Side-chain changes in a minibinder against a Bacillota ATPase-domain protein

The binder covers a largely helical surface of a histidine kinase/HSP90-like ATPase domain-containing protein from Bacillota, where nonpolar side chains lie among acidic ones. It has 67 residues and forms two helices joined by a loop. All structures and binding effects described here are computed, and none has been measured.

Target sequence: MKNIIQLRIPKNSNYIGITRMTAASIGNNMNFNIDDIEDIKVIVSEISIFFINHLKENQHEFEIQFKIHHDKLEISFSDLNEGELVVEEDDLSLMIIQSLSDDFQMVTVNNKMKISKILSRQV

Starting binder sequence: SVEEELEEVEREIRRVIREIIRIAQRIRSQGVMSKDAKKELKELIKELKELKEERKELRRKLRRLNQ

Folding the sequences together gives this model.
Amino acid sequence: MKNIIQLRIPKNSNYIGITRMTAASIGNNMNFNIDDIEDIKVIVSEISIFFINHLKENQHEFEIQFKIHHDKLEISFSDLNEGELVVEEDDLSLMIIQSLSDDFQMVTVNNKMKISKILSRQV
Amino acid sequence: SVEEELEEVEREIRRVIREIIRIAQRIRSQGVMSKDAKKELKELIKELKELKEERKELRRKLRRLNQ
């Protein structure tokens, strides 16, 4: 069974907390452990910072889609801009996102980032 | 024991993640990523990847023991 939760968030740092809290609530409902929820919160915050810092001149909002699977959470971000963004490999946000994700994809067409976090079986 | 090793690796992973976040916060407050900060960050990310591989191996061992 697959459930989808979608947010449309202004590219303004005042609203990063909403994205973080929503991700944490979804993770709790899926029974992710505390450490994985912290990872998810950091990842979501870093992607939001990336869109605000690098893409604020494109669209005023970005979309976040949470796809809830039985054994994993998929999170995708997009501002639906048709342009291409060239980002340095050394970008701080990308380094953090890549290090904390189980799977990470960035498609610069439509400025889409997709990550997943696999639910670890406890005890 | 494998369980004790796994717990130690989990603690090390959390410590490394906290350090990465602390360095990122410092870089953002300074507005620039110095050569030293970048090197430190890359070394921590490498350590994190190695710890995650060790955790993966220990989780496999534990599953085999609990079959």

Mutations are always in the binder. Each design is compared with the parent, the best design up to that point, which is initially the starting sequence.

The first design combines Ile27 to Phe, Met33 to Leu and Lys42 to Ile. Its engagement with the target likely remains steady, and the parent is kept. In a shifted pose, Leu33 still meets target Leu92, while binder positions 24, 27 and 28 lose that contact. Ile42 stays against target Met95 but has no charge to pair with Asp90. The contacts do not explain why these losses are tolerated.

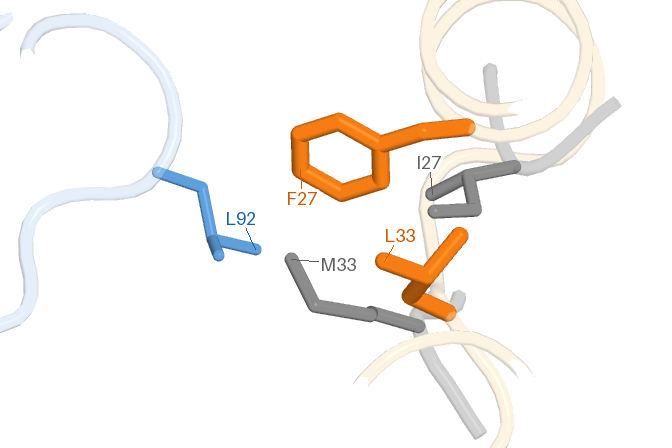
Met33 to Leu and Ile27 to Phe near target Leu92, with the old binder laid onto the new pose, old side chains in gray, new ones in orange and target residues in blue. Only one of the repeated predictions is pictured each time, with dashes for its possible hydrogen bonds; the discussion ignores those that don't recur across predictions.

With Ile21 to Val, Met33 to Val and Leu48 to Tyr, the binder is predicted to bind less readily. The original side chains rest against target Val42, Leu92 and Ser99, respectively, and the variant cannot be placed reliably. Two shorter side chains and a bulky ring may spoil the fit, although their effects cannot be separated.

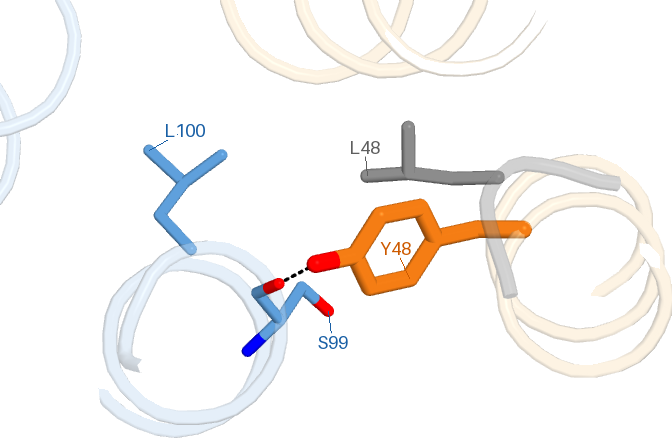
Leu48 to Tyr beside target Ser99 and Leu100.

Under Arg28 to Met, Ile45 to Tyr and Arg59 to Lys, the interface is expected to weaken. In the parent's first helix, Arg28 forms a salt bridge with target Glu46, hydrogen-bonds to Ser93 and lies against Ile49 and Leu92. Methionine cannot supply that salt bridge. Ile45 meets target Met95 and Ser99, whereas Arg59 only grazes the target. The new pose is too uncertain to assign a cause.

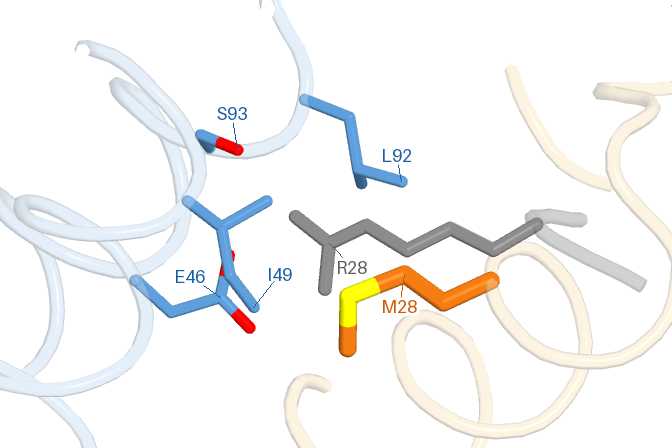
Arg28 to Met with target Glu46, Ile49, Leu92 and Ser93.

The design carrying Arg14 to Phe, Ile27 to Leu and Leu41 to Asn likely engages the target more weakly. No dependable pose emerges. Phenylalanine cannot keep the salt bridge to target Asp35, leucine reshapes a contact with Leu92, and asparagine puts a polar amide where leucine meets Met95. Any of these could contribute.

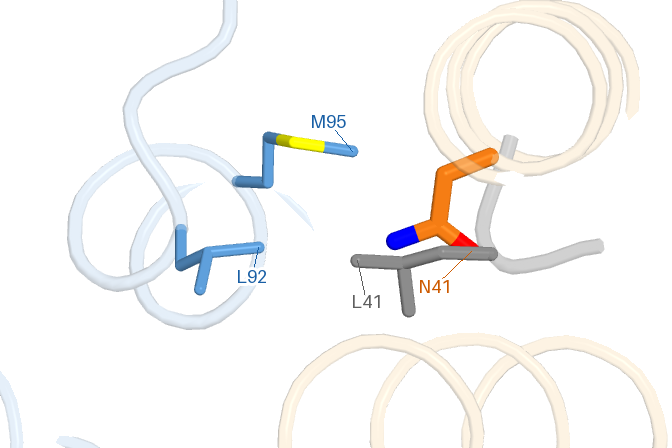
Leu41 to Asn near target Leu92 and Met95.

With Glu53 to Ala, the binder is predicted to bind as before, so the parent stays. Neither side chain at this second-helix position makes lasting contact with the target, which probably accounts for the tolerance.

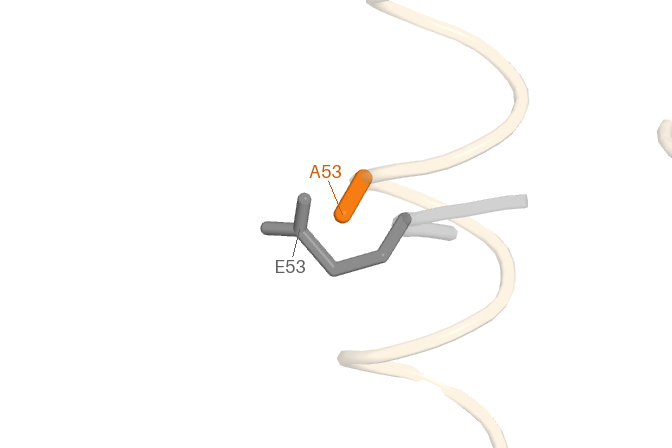
Glu53 to Ala, with no target residue near enough to draw.

Ala24 to Gly, Arg28 to Trp and Lys42 to Glu together give a weaker modelled interface. The binding arrangement becomes uncertain. Glycine removes the methyl group facing target Leu92 and tends to destabilize helices, tryptophan cannot pair with Glu46, and glutamate brings a negative charge to the position that bridges to Asp90. All three are plausible liabilities.

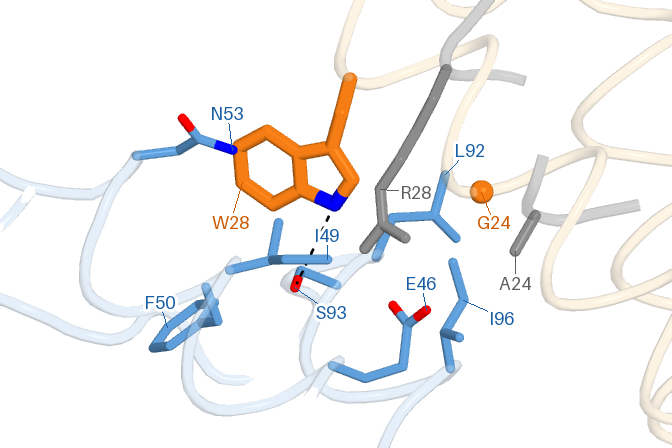
Arg28 to Trp and Ala24 to Gly with target Glu46, Ile49, Leu92, Ser93, Ile96 and nearby residues.

With Ile21 to Leu, engagement with the target likely intensifies, and this design becomes the parent. Leucine keeps the first helix's contact with target Val42 and also reaches Glu46. Elsewhere, binder Ile20 meets target Ile96, Glu10 settles against Asp35, and Lys52 pairs with Asp102. Arg14 loses its close packing against target Asp35 but keeps the salt bridge. Leucine branches farther from the backbone than isoleucine, which may let the helix seat better.

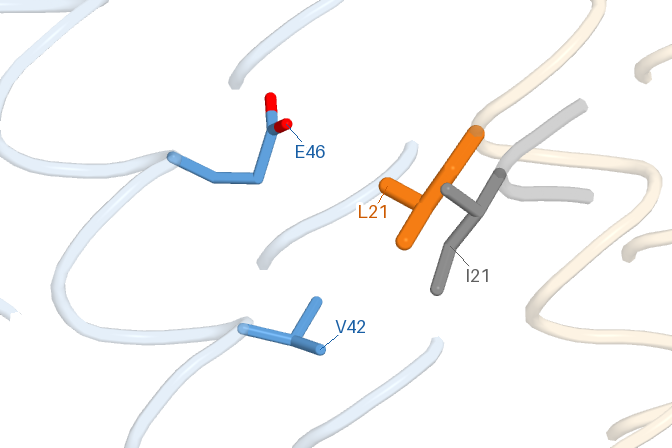
Ile21 to Leu with target Val42 and Glu46.

Carrying Leu41 to Ala, the binder is predicted to bind far less readily. Leucine in the second helix lies against target Met95, whereas alanine only brushes Leu92. Binder Ile27 also loses target Leu92, Ile45 loses Ser99, and Lys52 loses a hydrogen bond to the backbone of Leu100. These scattered losses suggest that leucine's nonpolar bulk supports the fit of both helices.

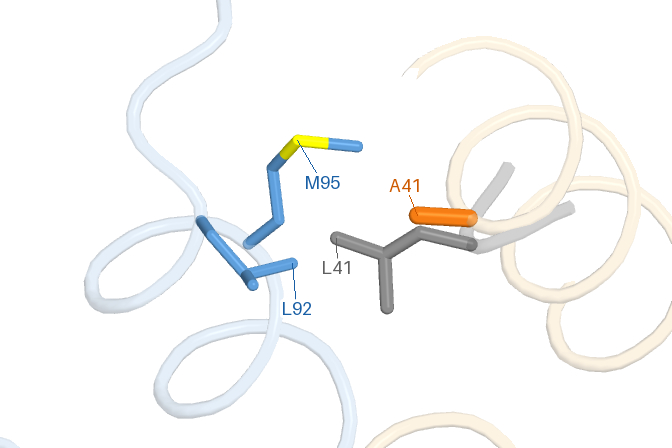
Leu41 to Ala near target Leu92 and Met95.

Under Asp36 to Ala, the interface is expected to be neither stronger nor weaker, and the mutation is not retained. This second-helix position has no persistent target partner in either form, so its charge appears dispensable.

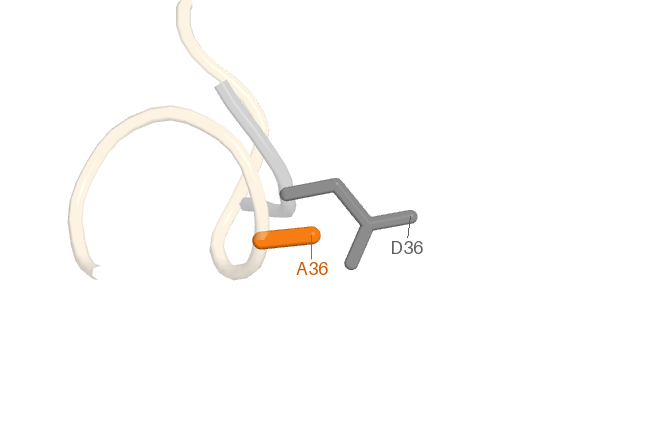
Asp36 to Ala, with no target residue within drawing range.

For Ile17 to Leu, Glu43 to Ser and Ile45 to Met, engagement likely fades. Leu17 adds target Val42 to the existing contact with Leu100, and Met45 adds Ile96 to Met95 and Ser99. Position 43 remains clear of the target. The salt bridge from binder Lys52 to target Asp102 disappears, but whether that explains the decline is unclear. Added nonpolar contacts evidently need not improve the prediction.

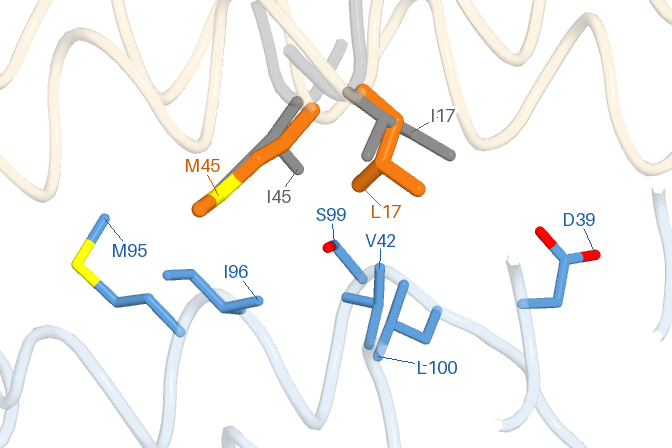
Ile45 to Met and Ile17 to Leu with target Asp39, Val42, Met95, Ile96, Ser99 and Leu100.

With Arg14 to Pro, Arg28 to Glu and Lys38 to Glu, predicted binding falls sharply. The parent uses these residues for salt bridges: Arg14 to target Asp35 and Asp39, Arg28 to Glu46, and Lys38 to Asp90. The variant has no credible pose. Its glutamates would probably repel the former partners, and proline may also distort the first helix.

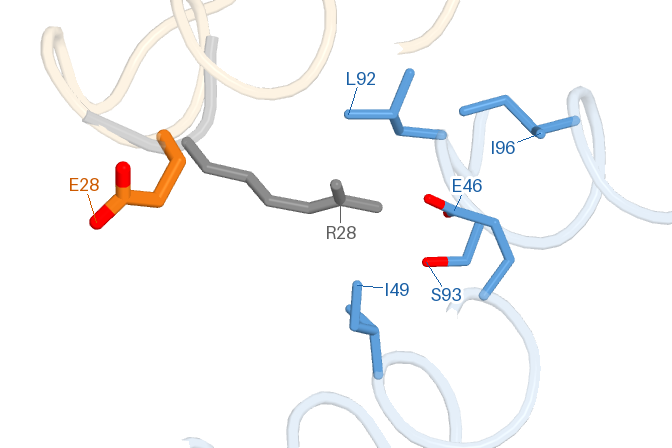
Arg28 to Glu, laid onto the parent's pose, with target Glu46, Ile49, Leu92, Ser93 and Ile96.

Glu54 to Arg leaves the modelled interface about as strong, and the parent is unchanged. Neither residue at this second-helix site touches the target consistently, suggesting that positive charge adds little without an acidic partner in reach.

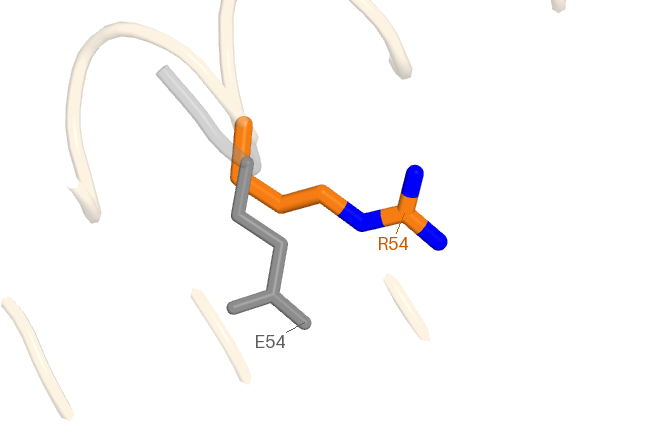
Glu54 to Arg, with no target residue close enough to show.

The Arg14 to Met variant's engagement with the target likely weakens. Salt bridges from the first helix to target Asp35 and Asp39 give way to a glancing contact with Glu38. Methionine is long and flexible but uncharged, so this single mutation suggests that the acidic patch favors a positive partner.

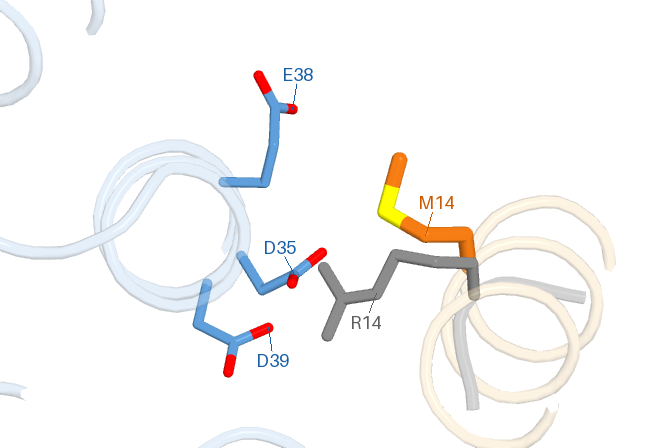
Arg14 to Met with target Asp35, Glu38 and Asp39.

With Lys52 to Ser, the binder is expected to bind about as readily, and the parent is retained. Lysine hydrogen-bonds to the backbone of target Ser99 and Leu100 and pairs with Asp102, while serine just reaches Ser99. Binder Lys56, one helical turn away, takes over the salt bridge, and Leu48 gains contact with target Leu100, which may compensate.

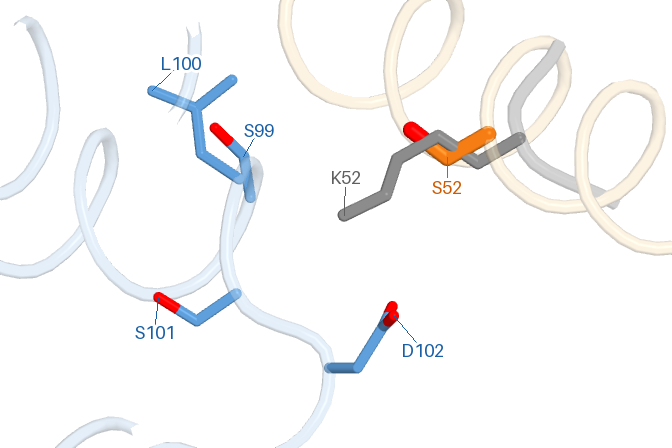
Lys52 to Ser with target Ser99, Leu100, Ser101 and Asp102.

Under Leu21 to Met, Met33 to Leu and Leu48 to Ile, the interface is predicted to become weaker. Met21 trades target Val42 and Glu46 for Ile96, which binder Ile20 no longer touches. Loop position 33 loses a faint contact with target Asp90, and Ile48 stays against Ser99. Binder Arg55 gains a salt bridge to target Asp102. The altered fit at position 21 is a possible cause, but it is not isolated.

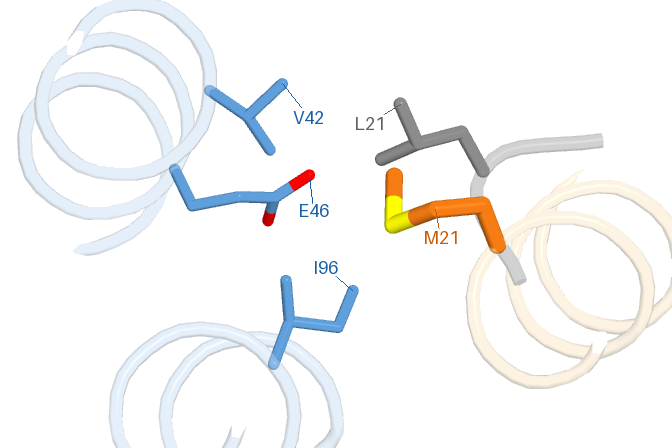
Leu21 to Met with target Val42, Glu46 and Ile96.

With Glu10 to Ile, Gln30 to Glu and Leu48 to Asn, engagement likely holds steady, and the parent stays. Ile10 keeps contact with target Asp35 without the like-charge repulsion, and position 30 has no steady partner. Asn48 only skims target Ser99 and Leu100, and binder Lys52 loses its hydrogen bond to Ser99. Binder Arg55 gains salt bridges to target Asp35 and Asp103, so gains and losses may cancel.

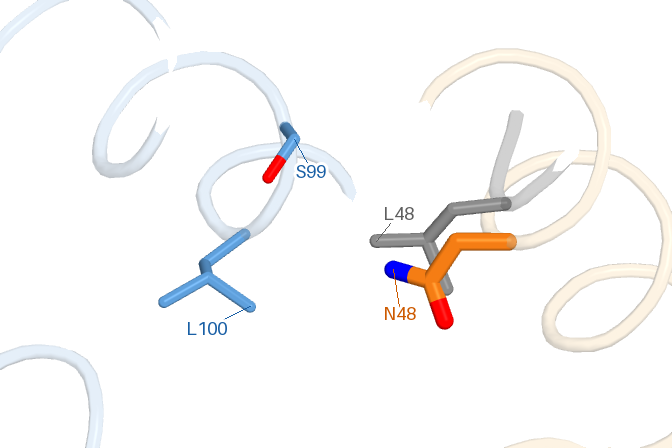
Leu48 to Asn beside target Ser99 and Leu100.

Carrying Ile45 to Met, Leu48 to Asn and Lys49 to Glu, the binder is predicted to bind far more readily and becomes the parent. Met45 keeps target Met95 and exchanges Ser99 for Gln98. The amide of Asn48 hydrogen-bonds to the backbone of target Ser99, replacing a nonpolar contact, and position 49, previously out of contact, lightly touches Gln98. Binder Ile20 moves from target Ile96 to Ser99, Lys42 pairs with Asp90, and Glu10 leaves Asp35, although Arg14 approaches the like-charged target Lys117. Met45 and Asn48 each appeared earlier in combinations with no predicted gain, so the benefit may depend on their pairing, on Glu49, or on both.

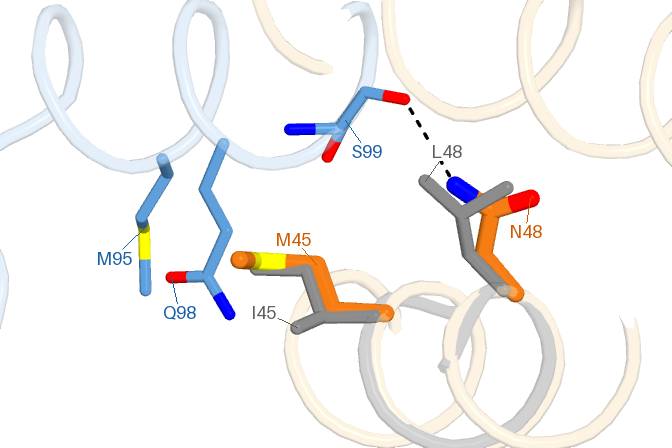
Ile45 to Met and Leu48 to Asn with target Met95, Gln98 and Ser99, the old binder laid onto the new pose.

This design is the best overall, with a confidently modelled interface and predicted binding far above the start. It carries Ile21 to Leu, Ile45 to Met, Leu48 to Asn and Lys49 to Glu.

Final binder sequence: SVEEELEEVEREIRRVIREILRIAQRIRSQGVMSKDAKKELKELMKENEELKEERKELRRKLRRLNQ

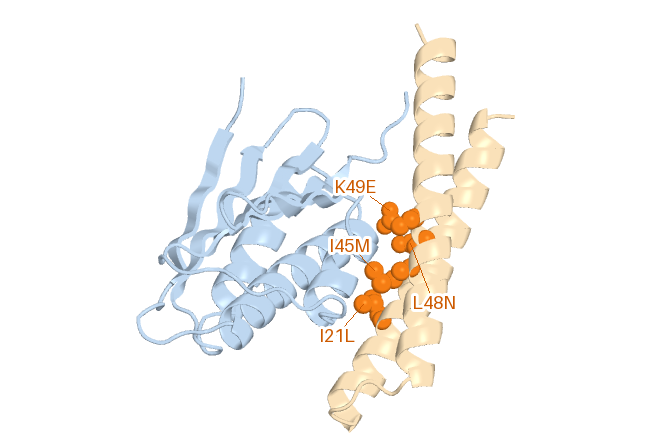
The final complex, with the target in pale blue, the binder in pale orange and side chains that differ from the start as orange spheres.

The predictions favor nonpolar coverage of the target helix bearing Leu92, Met95, Ile96 and Leu100, supplied by binder Ile17, Ile20, Ala24, Ile27, Met33 and Met45. Single mutations also favor leucine over isoleucine at binder position 21 and strongly over alanine at 41, although neither leucine is a steady contact in the final model. Where the target backbone is accessible, from Gln98 to Ser101, binder Asn48 and Lys52 donate hydrogen bonds. Met45, Asn48 and Glu49 are supported only as a set.

Around this core, the predictions favor positive side chains facing target acids: Arg14 at Asp35 and Asp39, Arg28 at Glu46, Lys38 at Asp90, Lys42 at Glu89 and Asp90, and Arg55 at Asp102. Only Arg14 among these is tested alone. They argue against removing its charge, cutting Leu41 back to alanine, or combining charge reversals at the salt bridges with proline or glycine in the first helix. Changes at binder positions 36, 53 and 54, which lack target partners, make little predicted difference.